# Designing a minibinder against an Amycolatopsis VOC domain-containing protein

Target sequence: MTIEAVYLETHNWGKTAQFFQALGFELDFATDHNSGLLRNGDGPYVFVAEVPESRPTGMKIVLKGKEVTPDVEVVSPFEDTHFGTREMTVRDPDGREWILQAGS

Starting binder: MSEETKKDRKAIFNLFLDAFEEKLEEIKEELKAKGLSDKQIDEFVDEAYSEYHIKFFLKLRKILPSEAKKVIKEFLKGLEEEAKKQ

This is the structural model for those sequences.
């Protein structure tokens, strides 16, 4: 399993994009909806989306690799999604949920 | 990533987000008509926005531009089905 992507919520898209660019990430594109895709070389994707100030910011990490039955708490087993992916959700010891996507 | 590929991905994602937000406004009105509170509607919208944003981005890496409208329709159908469960 490797980290495929990070989804990152922010209250300020522009400043967050500048933060990553200052760290050497390139902006692959920005949407018309205060969101965008950043990447450093061949590293994981960082997708940043702005959310309202009233909503706490969150983060999700997507892992990619071979389908395995890991020795961890499984929230939902590997199954086909209506999006055409095979995904599993697991929970870490602190209750964070992680999305595992089967690699192809 | 080539500039052509970046331009295509930007256009497709904007097309999705425009359609997604339009569908969400329709769903908000439907949920309101069903008697859901503003808080219940906001929670649905927030969860849907987060879930569909990252999942569409991940799908986008694997589709051709010619497939974009079909994939967007499939995503919006999934959203409609989730709304009906409310």
């Amino acid at each position: 399993m490797t980290i495929e992507a990070v989804y990152l919520e922010t209250h300020n898209w522009g400043k967050t994009a500048q933060f990553f660019q200052a760290l050497g990430f390139e902006l692959d594109f920005a949407t018309d909806h205060n969101s965008g895709l950043l990447r450093n070389g061949d590293g994981p994707y960082v997708f940043v989306a702005e959310v309202p100030e009233s909503r706490p910011t969150g983060m999700k990490i997507v892992l990619k690799g071979k389908e395995v039955t890991p020795d961890v708490e499984v929230v939902s087993p590997f199954e086909d999604t209506h999006f055409g992916t095979r995904e599993m959700t697991v929970r870490d010891p602190d209750g964070r949920e992680w999305i595992l996507q089967a690699g192809s | 990533m080539s500039e052509e590929t970046k331009k295509d991905r930007k256009a497709i994602f904007n097309l999705f987000l425009d359609a997604f937000e339009e569908k969400l406004e329709e769903i908000k009105e439907e949920l309101k008509a069903k008697g859901l509170s503003d808080k219940q509607i906001d929670e649905f919208v927030d969860e849907a926005y987060s879930e569909y944003h990252i999942k569409f981005f991940l799908k986008l890496r694997k589709i051709l531009p010619s497939e974009a409208k079909k994939v967007i329709k499939e995503f919006l159908k999934g959203l409609e089905e989730e709304a009906k469960k409310q």

All structures and binding effects here are model predictions, and experiments might show otherwise.

## Around the target's F29 and H33

Round 1. In binder helix 1, L17 rests against target T31 and H33, and D18 hydrogen-bonds to H33. Do L17D and D18H together improve binding over the starting design, the first incumbent?

Prediction: No, binding declines sharply, and the binder cannot be placed reliably. Putting a charge where leucine lay against the target may be costly, as may disturbing the hydrogen bond; the two effects cannot be separated.

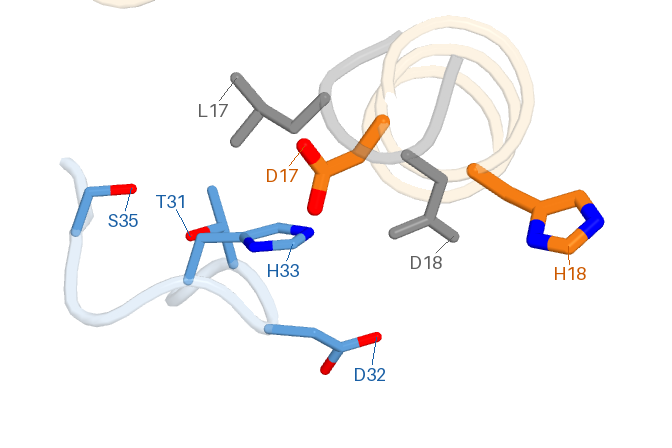
L17D and D18H near target T31, D32, H33 and S35, with old side chains gray, new ones orange and target residues blue. Each close-up shows one of several predicted models, with close polar atoms joined by dashes; the text counts only contacts that most of the models share.

Round 2. Binder F13 contacts target F29, T31 and F47, while K59 in helix 2 hydrogen-bonds to the backbone of target F83. With mutations F13K and K59M, should we expect improvement?

Prediction: No, expect a steep decline, with no dependable binding pose. A charged lysine probably suits this largely aromatic patch poorly, though K59M may contribute.

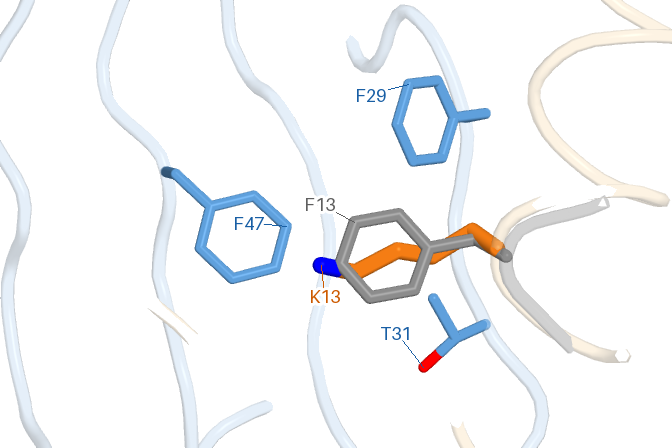
F13K beside target F29, T31 and F47.

Round 3. Binder F13 lies in that same patch, and F75 in helix 3 touches target F83. What is the expected outcome of F13M with F75Y?

Prediction: Binding likely improves, and this variant becomes the incumbent. Both residues keep the same partners. Flexible, nonpolar methionine may fit the patch more comfortably, but the contacts do not reveal which mutation helps.

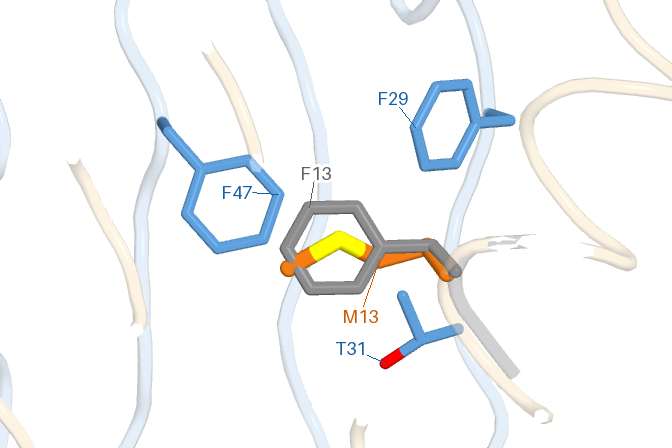
F13M beside target F29, T31 and F47.

## The target's F83 and D32 loops

Round 4. Binder Y52 in helix 2 leans on target F83. Is there any binding penalty from Y52F?

Prediction: Yes, a penalty. F52 has no lasting target contact. Binder F56 reaches target F83 instead, but binder M13 and H53 lose target F47, and F57 loses target Y45. Since only a hydroxyl is removed, that group may help seat the helix.

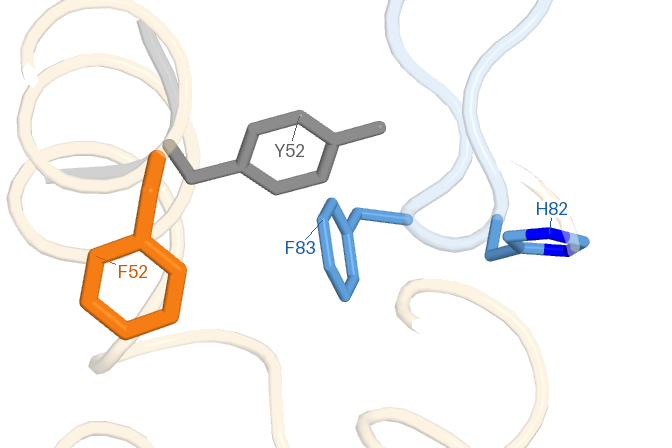
Y52F near target H82 and F83.

Round 5. Binder N14 touches target T31 and D32, hydrogen-bonding to D32 and its backbone; Y75 meets target F83. Are N14D and Y75F predicted to strengthen or weaken binding?

Prediction: Neither, so the incumbent stays. F75 retains its contact, and D14 keeps the backbone bond but brings a like charge near target D32. Binder K10 gains a salt bridge to D32 while binder D46 loses one to target R55, so gains and losses may cancel.

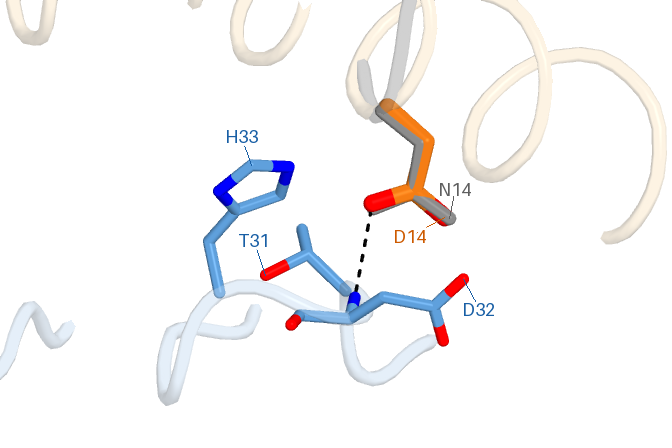
N14D beside target T31, D32 and H33.

Round 6. Binder M13 sits against target F29, T31 and F47, N14 bonds to target D32, S50 touches target Y7 and K60, and K62 has no regular partner. Does combining M13F, N14V, S50V and K62T improve binding?

Prediction: No, binding falls greatly, and no reliable pose emerges. The starting design accommodates F13, so suspicion falls more on the valines, whose side chains cannot hydrogen-bond, though no mutation is isolated.

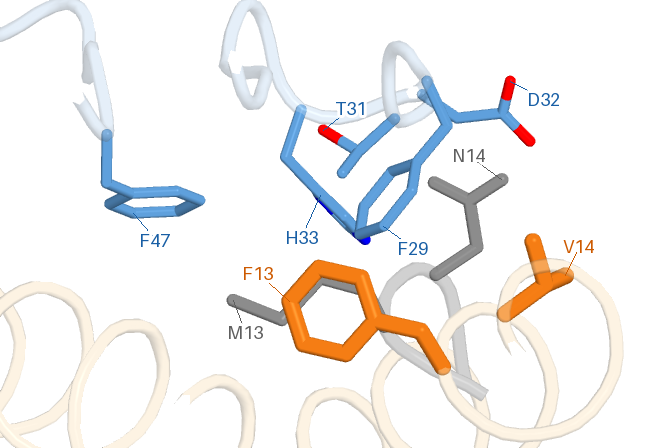
M13F and N14V near target F29, T31, D32, H33 and F47.

Round 7. Binder Y75 rests on target F83. If we introduce Y75T, should the binder improve?

Prediction: No, expect no meaningful change; the incumbent keeps Y75. Threonine still reaches target F83, and binder K59 now lies against it too. An aromatic ring appears dispensable at position 75.

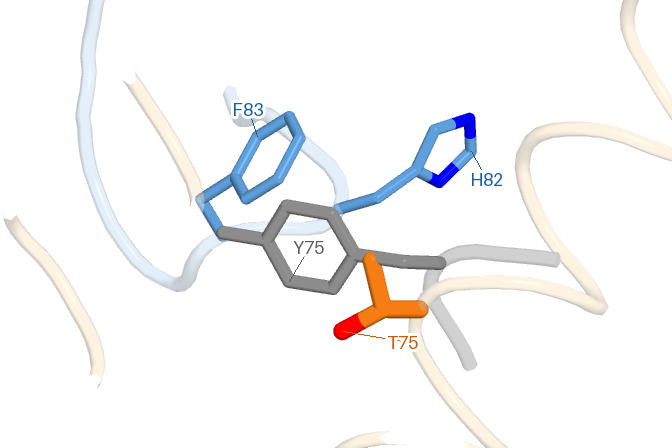
Y75T near target H82 and F83.

Round 8. Binder L58 contacts target E4 and V62, while K59 grazes target F83. How are L58K and K59F expected to compare with the incumbent?

Prediction: Binding is likely much impaired. K58 forms a salt bridge with target E87, and F59 meets target T81, F83 and E87. However, position 58 leaves target V62, binder N14 loses a hydrogen bond to target D32, and binder D46 loses its salt bridge to target R55. The new contacts may come at the cost of overall fit.

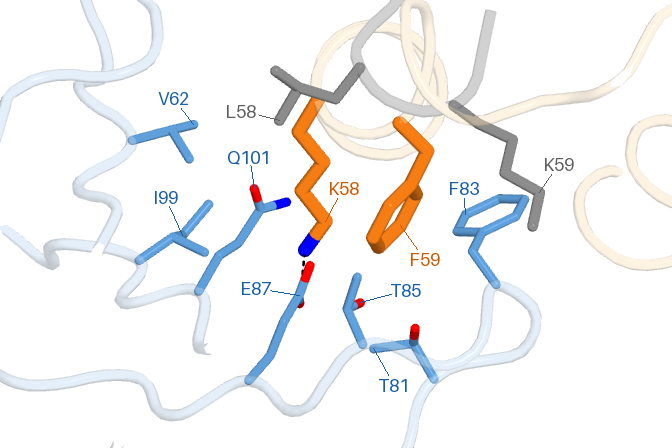
L58K and K59F among target V62, T81, F83, T85, E87, I99 and Q101.

## Along the rim of the interface

Round 9. Binder K6 in helix 1 touches target D28, and G78 in helix 3 brushes target H82. Do K6N and G78N carry a penalty?

Prediction: None, and no bonus either, so neither is kept. N6 hydrogen-bonds to the backbone of target D28, and N78 skims target F83. These peripheral sites seem to tolerate small polar residues.

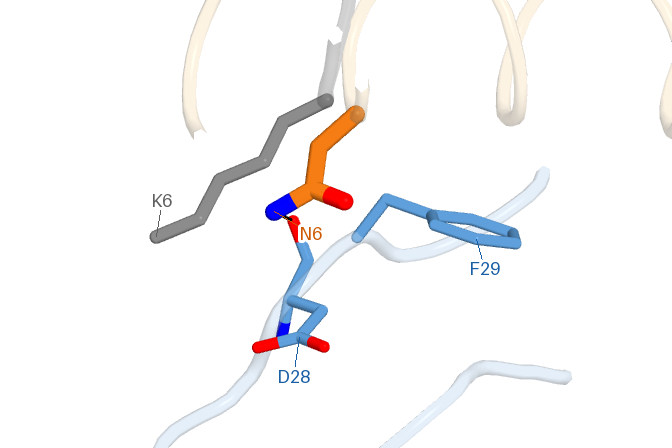
K6N beside target D28 and F29.

Round 10. Binder L17 lies against target T31 and H33, and G78 just reaches target H82. Would L17F with G78K strengthen or weaken binding?

Prediction: The pair weakens it. F17 additionally reaches target S35 and F47, but binder H53 loses target Y7, and K78 finds no steady partner. The larger ring may crowd helix 2, although the lysine could share responsibility.

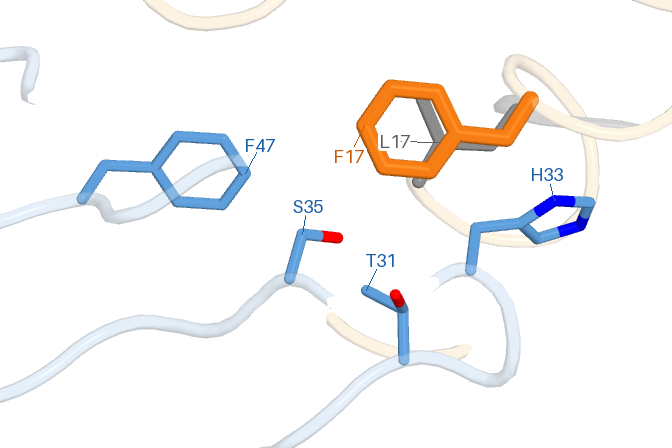
L17F among target T31, H33, S35 and F47.

Round 11. Binder R9 touches target F29, D46 and R61 form salt bridges with target R55 and E4 respectively, and K62 is unpartnered. Do R9M, D46Q, R61L and K62Q improve binding?

Prediction: No, binding is on a par, and the incumbent stands. M9 keeps target F29. Both salt bridges disappear, but binder E47 pairs with target R55, L61 lies against target E4 and Y45, and Q62 bonds to the backbone of target A102. The replacements plausibly offset the losses.

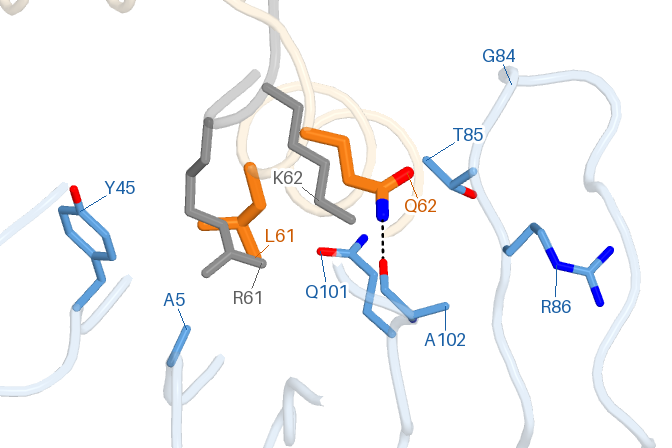
R61L and K62Q near target A5, Y45, G84, T85, R86, Q101 and A102, with the old binder laid onto the new pose.

Round 12. Binder E74 in helix 3 makes glancing contact with target H82. Should we expect improvement from E74Q?

Prediction: No, expect little change, and E74 stays. Q74 only brushes target H82 and F83, so the charge here probably matters little.

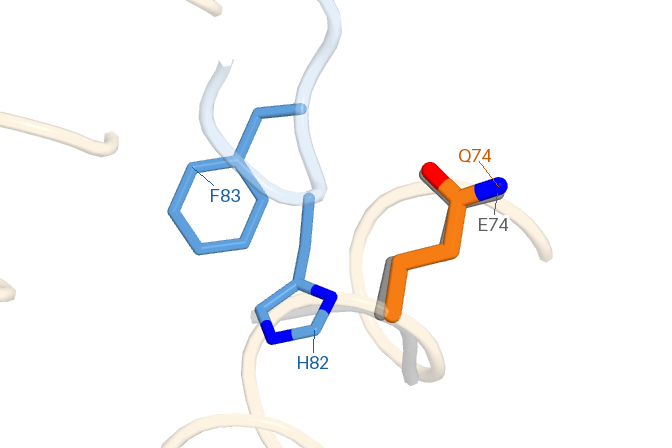
E74Q near target H82 and F83.

## Helix 2 and the target's strands

Round 13. Binder M1 and K6 touch target D28, D18 bonds to target H33, and H53 rests on target Y7, F47 and A49. What outcome is expected from M1H, K6Y, D18Y and H53E?

Prediction: Binding is likely severely impaired, with no trustworthy pose. Glutamate would put a negative charge on an aromatic surface near target E9. That is a plausible cause, but D18Y or the other mutations may also matter.

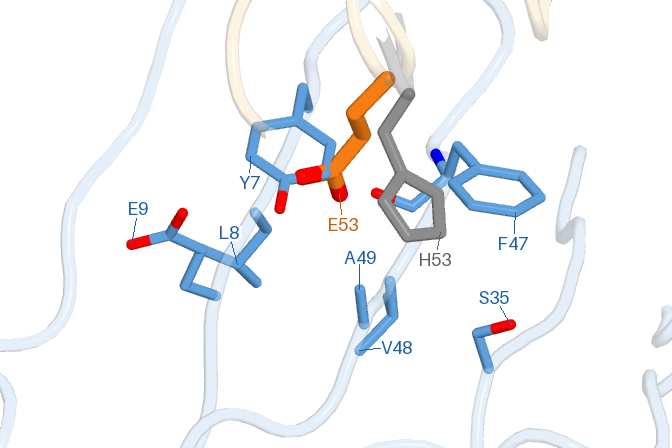
H53E near target Y7, L8, E9, S35, F47, V48 and A49, with the variant laid onto the earlier design's pose.

Round 14. Binder Y49 lightly touches target Y7, A49, E50, V51 and R55, while F57 contacts target L37, Y45 and F47. Is there a penalty from Y49F and F57M?

Prediction: None; they bring a bonus and give a new incumbent. F49 settles against target A49 and V51, M57 meets target F29, L37 and F47, and binder L60 also reaches F29. Shedding a hydroxyl and adding flexibility may jointly suit these nonpolar surfaces.

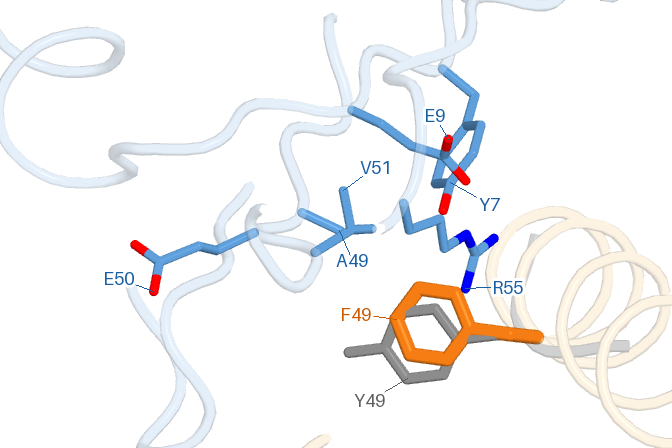
Y49F among target Y7, E9, A49, E50, V51 and R55.

Round 15. Binder N14 bonds to target D32, D42 lacks a consistent contact, K59 grazes target F83, and R61 meets target Y45 and pairs with E4. Do N14D, D42E, K59V and R61K strengthen or weaken binding?

Prediction: They strengthen it, and all are carried forward. V59 nestles against target F83, K61 keeps the salt bridge, and E42 skims target S54. D14 again approaches a like charge, while binder K10 pairs with target D32 and bonds to the backbone of target A30. N14D brought no gain alongside Y75F, so valine's nonpolar contact is an appealing explanation, but an unproven one.

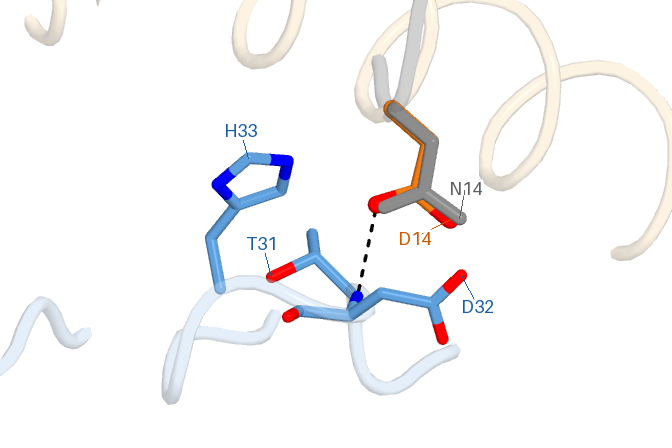
N14D next to target T31, D32 and H33.

Round 16. Binder E51 has no persistent target contact. Does E51K improve on the incumbent?

Prediction: Yes, binding improves, and the mutation is kept. K51 also stays clear of the target, but binder K55 gains a salt bridge to target E79, the backbone of M57 bonds to target Y45, and V59 reaches target T81; binder M1 loses target D28. The effect seems indirect, perhaps reflecting better charge complementarity with an acidic target.

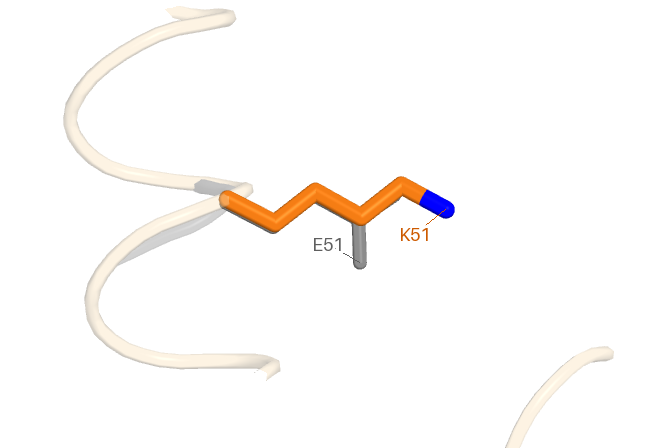
E51K, with no target residue close enough to be drawn.

## What the target wants

The best design overall carries F13M, N14D, D42E, Y49F, E51K, F57M, K59V, R61K and F75Y. It is predicted to bind far better than the start, with a confidently modelled interface.

Final binder: MSEETKKDRKAIMDLFLDAFEEKLEEIKEELKAKGLSDKQIEEFVDEAFSKYHIKFMLVLKKILPSEAKKVIKEYLKGLEEEAKKQ

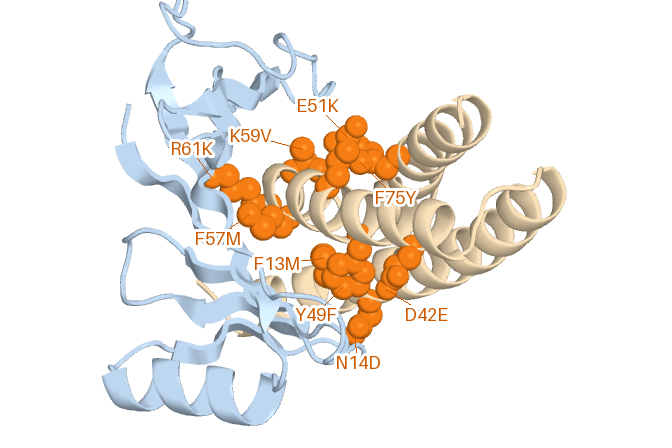
The whole final complex, with the target pale blue, the binder pale orange and side chains that differ from the start as orange spheres.

The predictions favor a largely nonpolar center built from binder helices 1 and 2. Binder M13 and M57 cover the aromatic surface of target F29, Y45 and F47, and L17 lies against target T31 and H33. Binder F49 suits target A49 and V51, H53 and I54 meet target Y7, L58 meets target V62, and V59 meets target F83. Tyrosine is preferred to phenylalanine at binder position 52.

Around that center, the favored design keeps hydrogen-bonding side chains at binder positions 14, 18, 21 and 50. Its K6, K10, K55 and K61 pair with acidic target residues, and its D46 pairs with target R55. Lysine beats glutamate at position 51, while positions 74 and 75 seem permissive.

The predictions argue against new charges at binder positions 13, 17, 53 and 58, an aromatic ring at 17, and valines at 14 and 50. These cautions are tentative, since each comes from a variant with several mutations.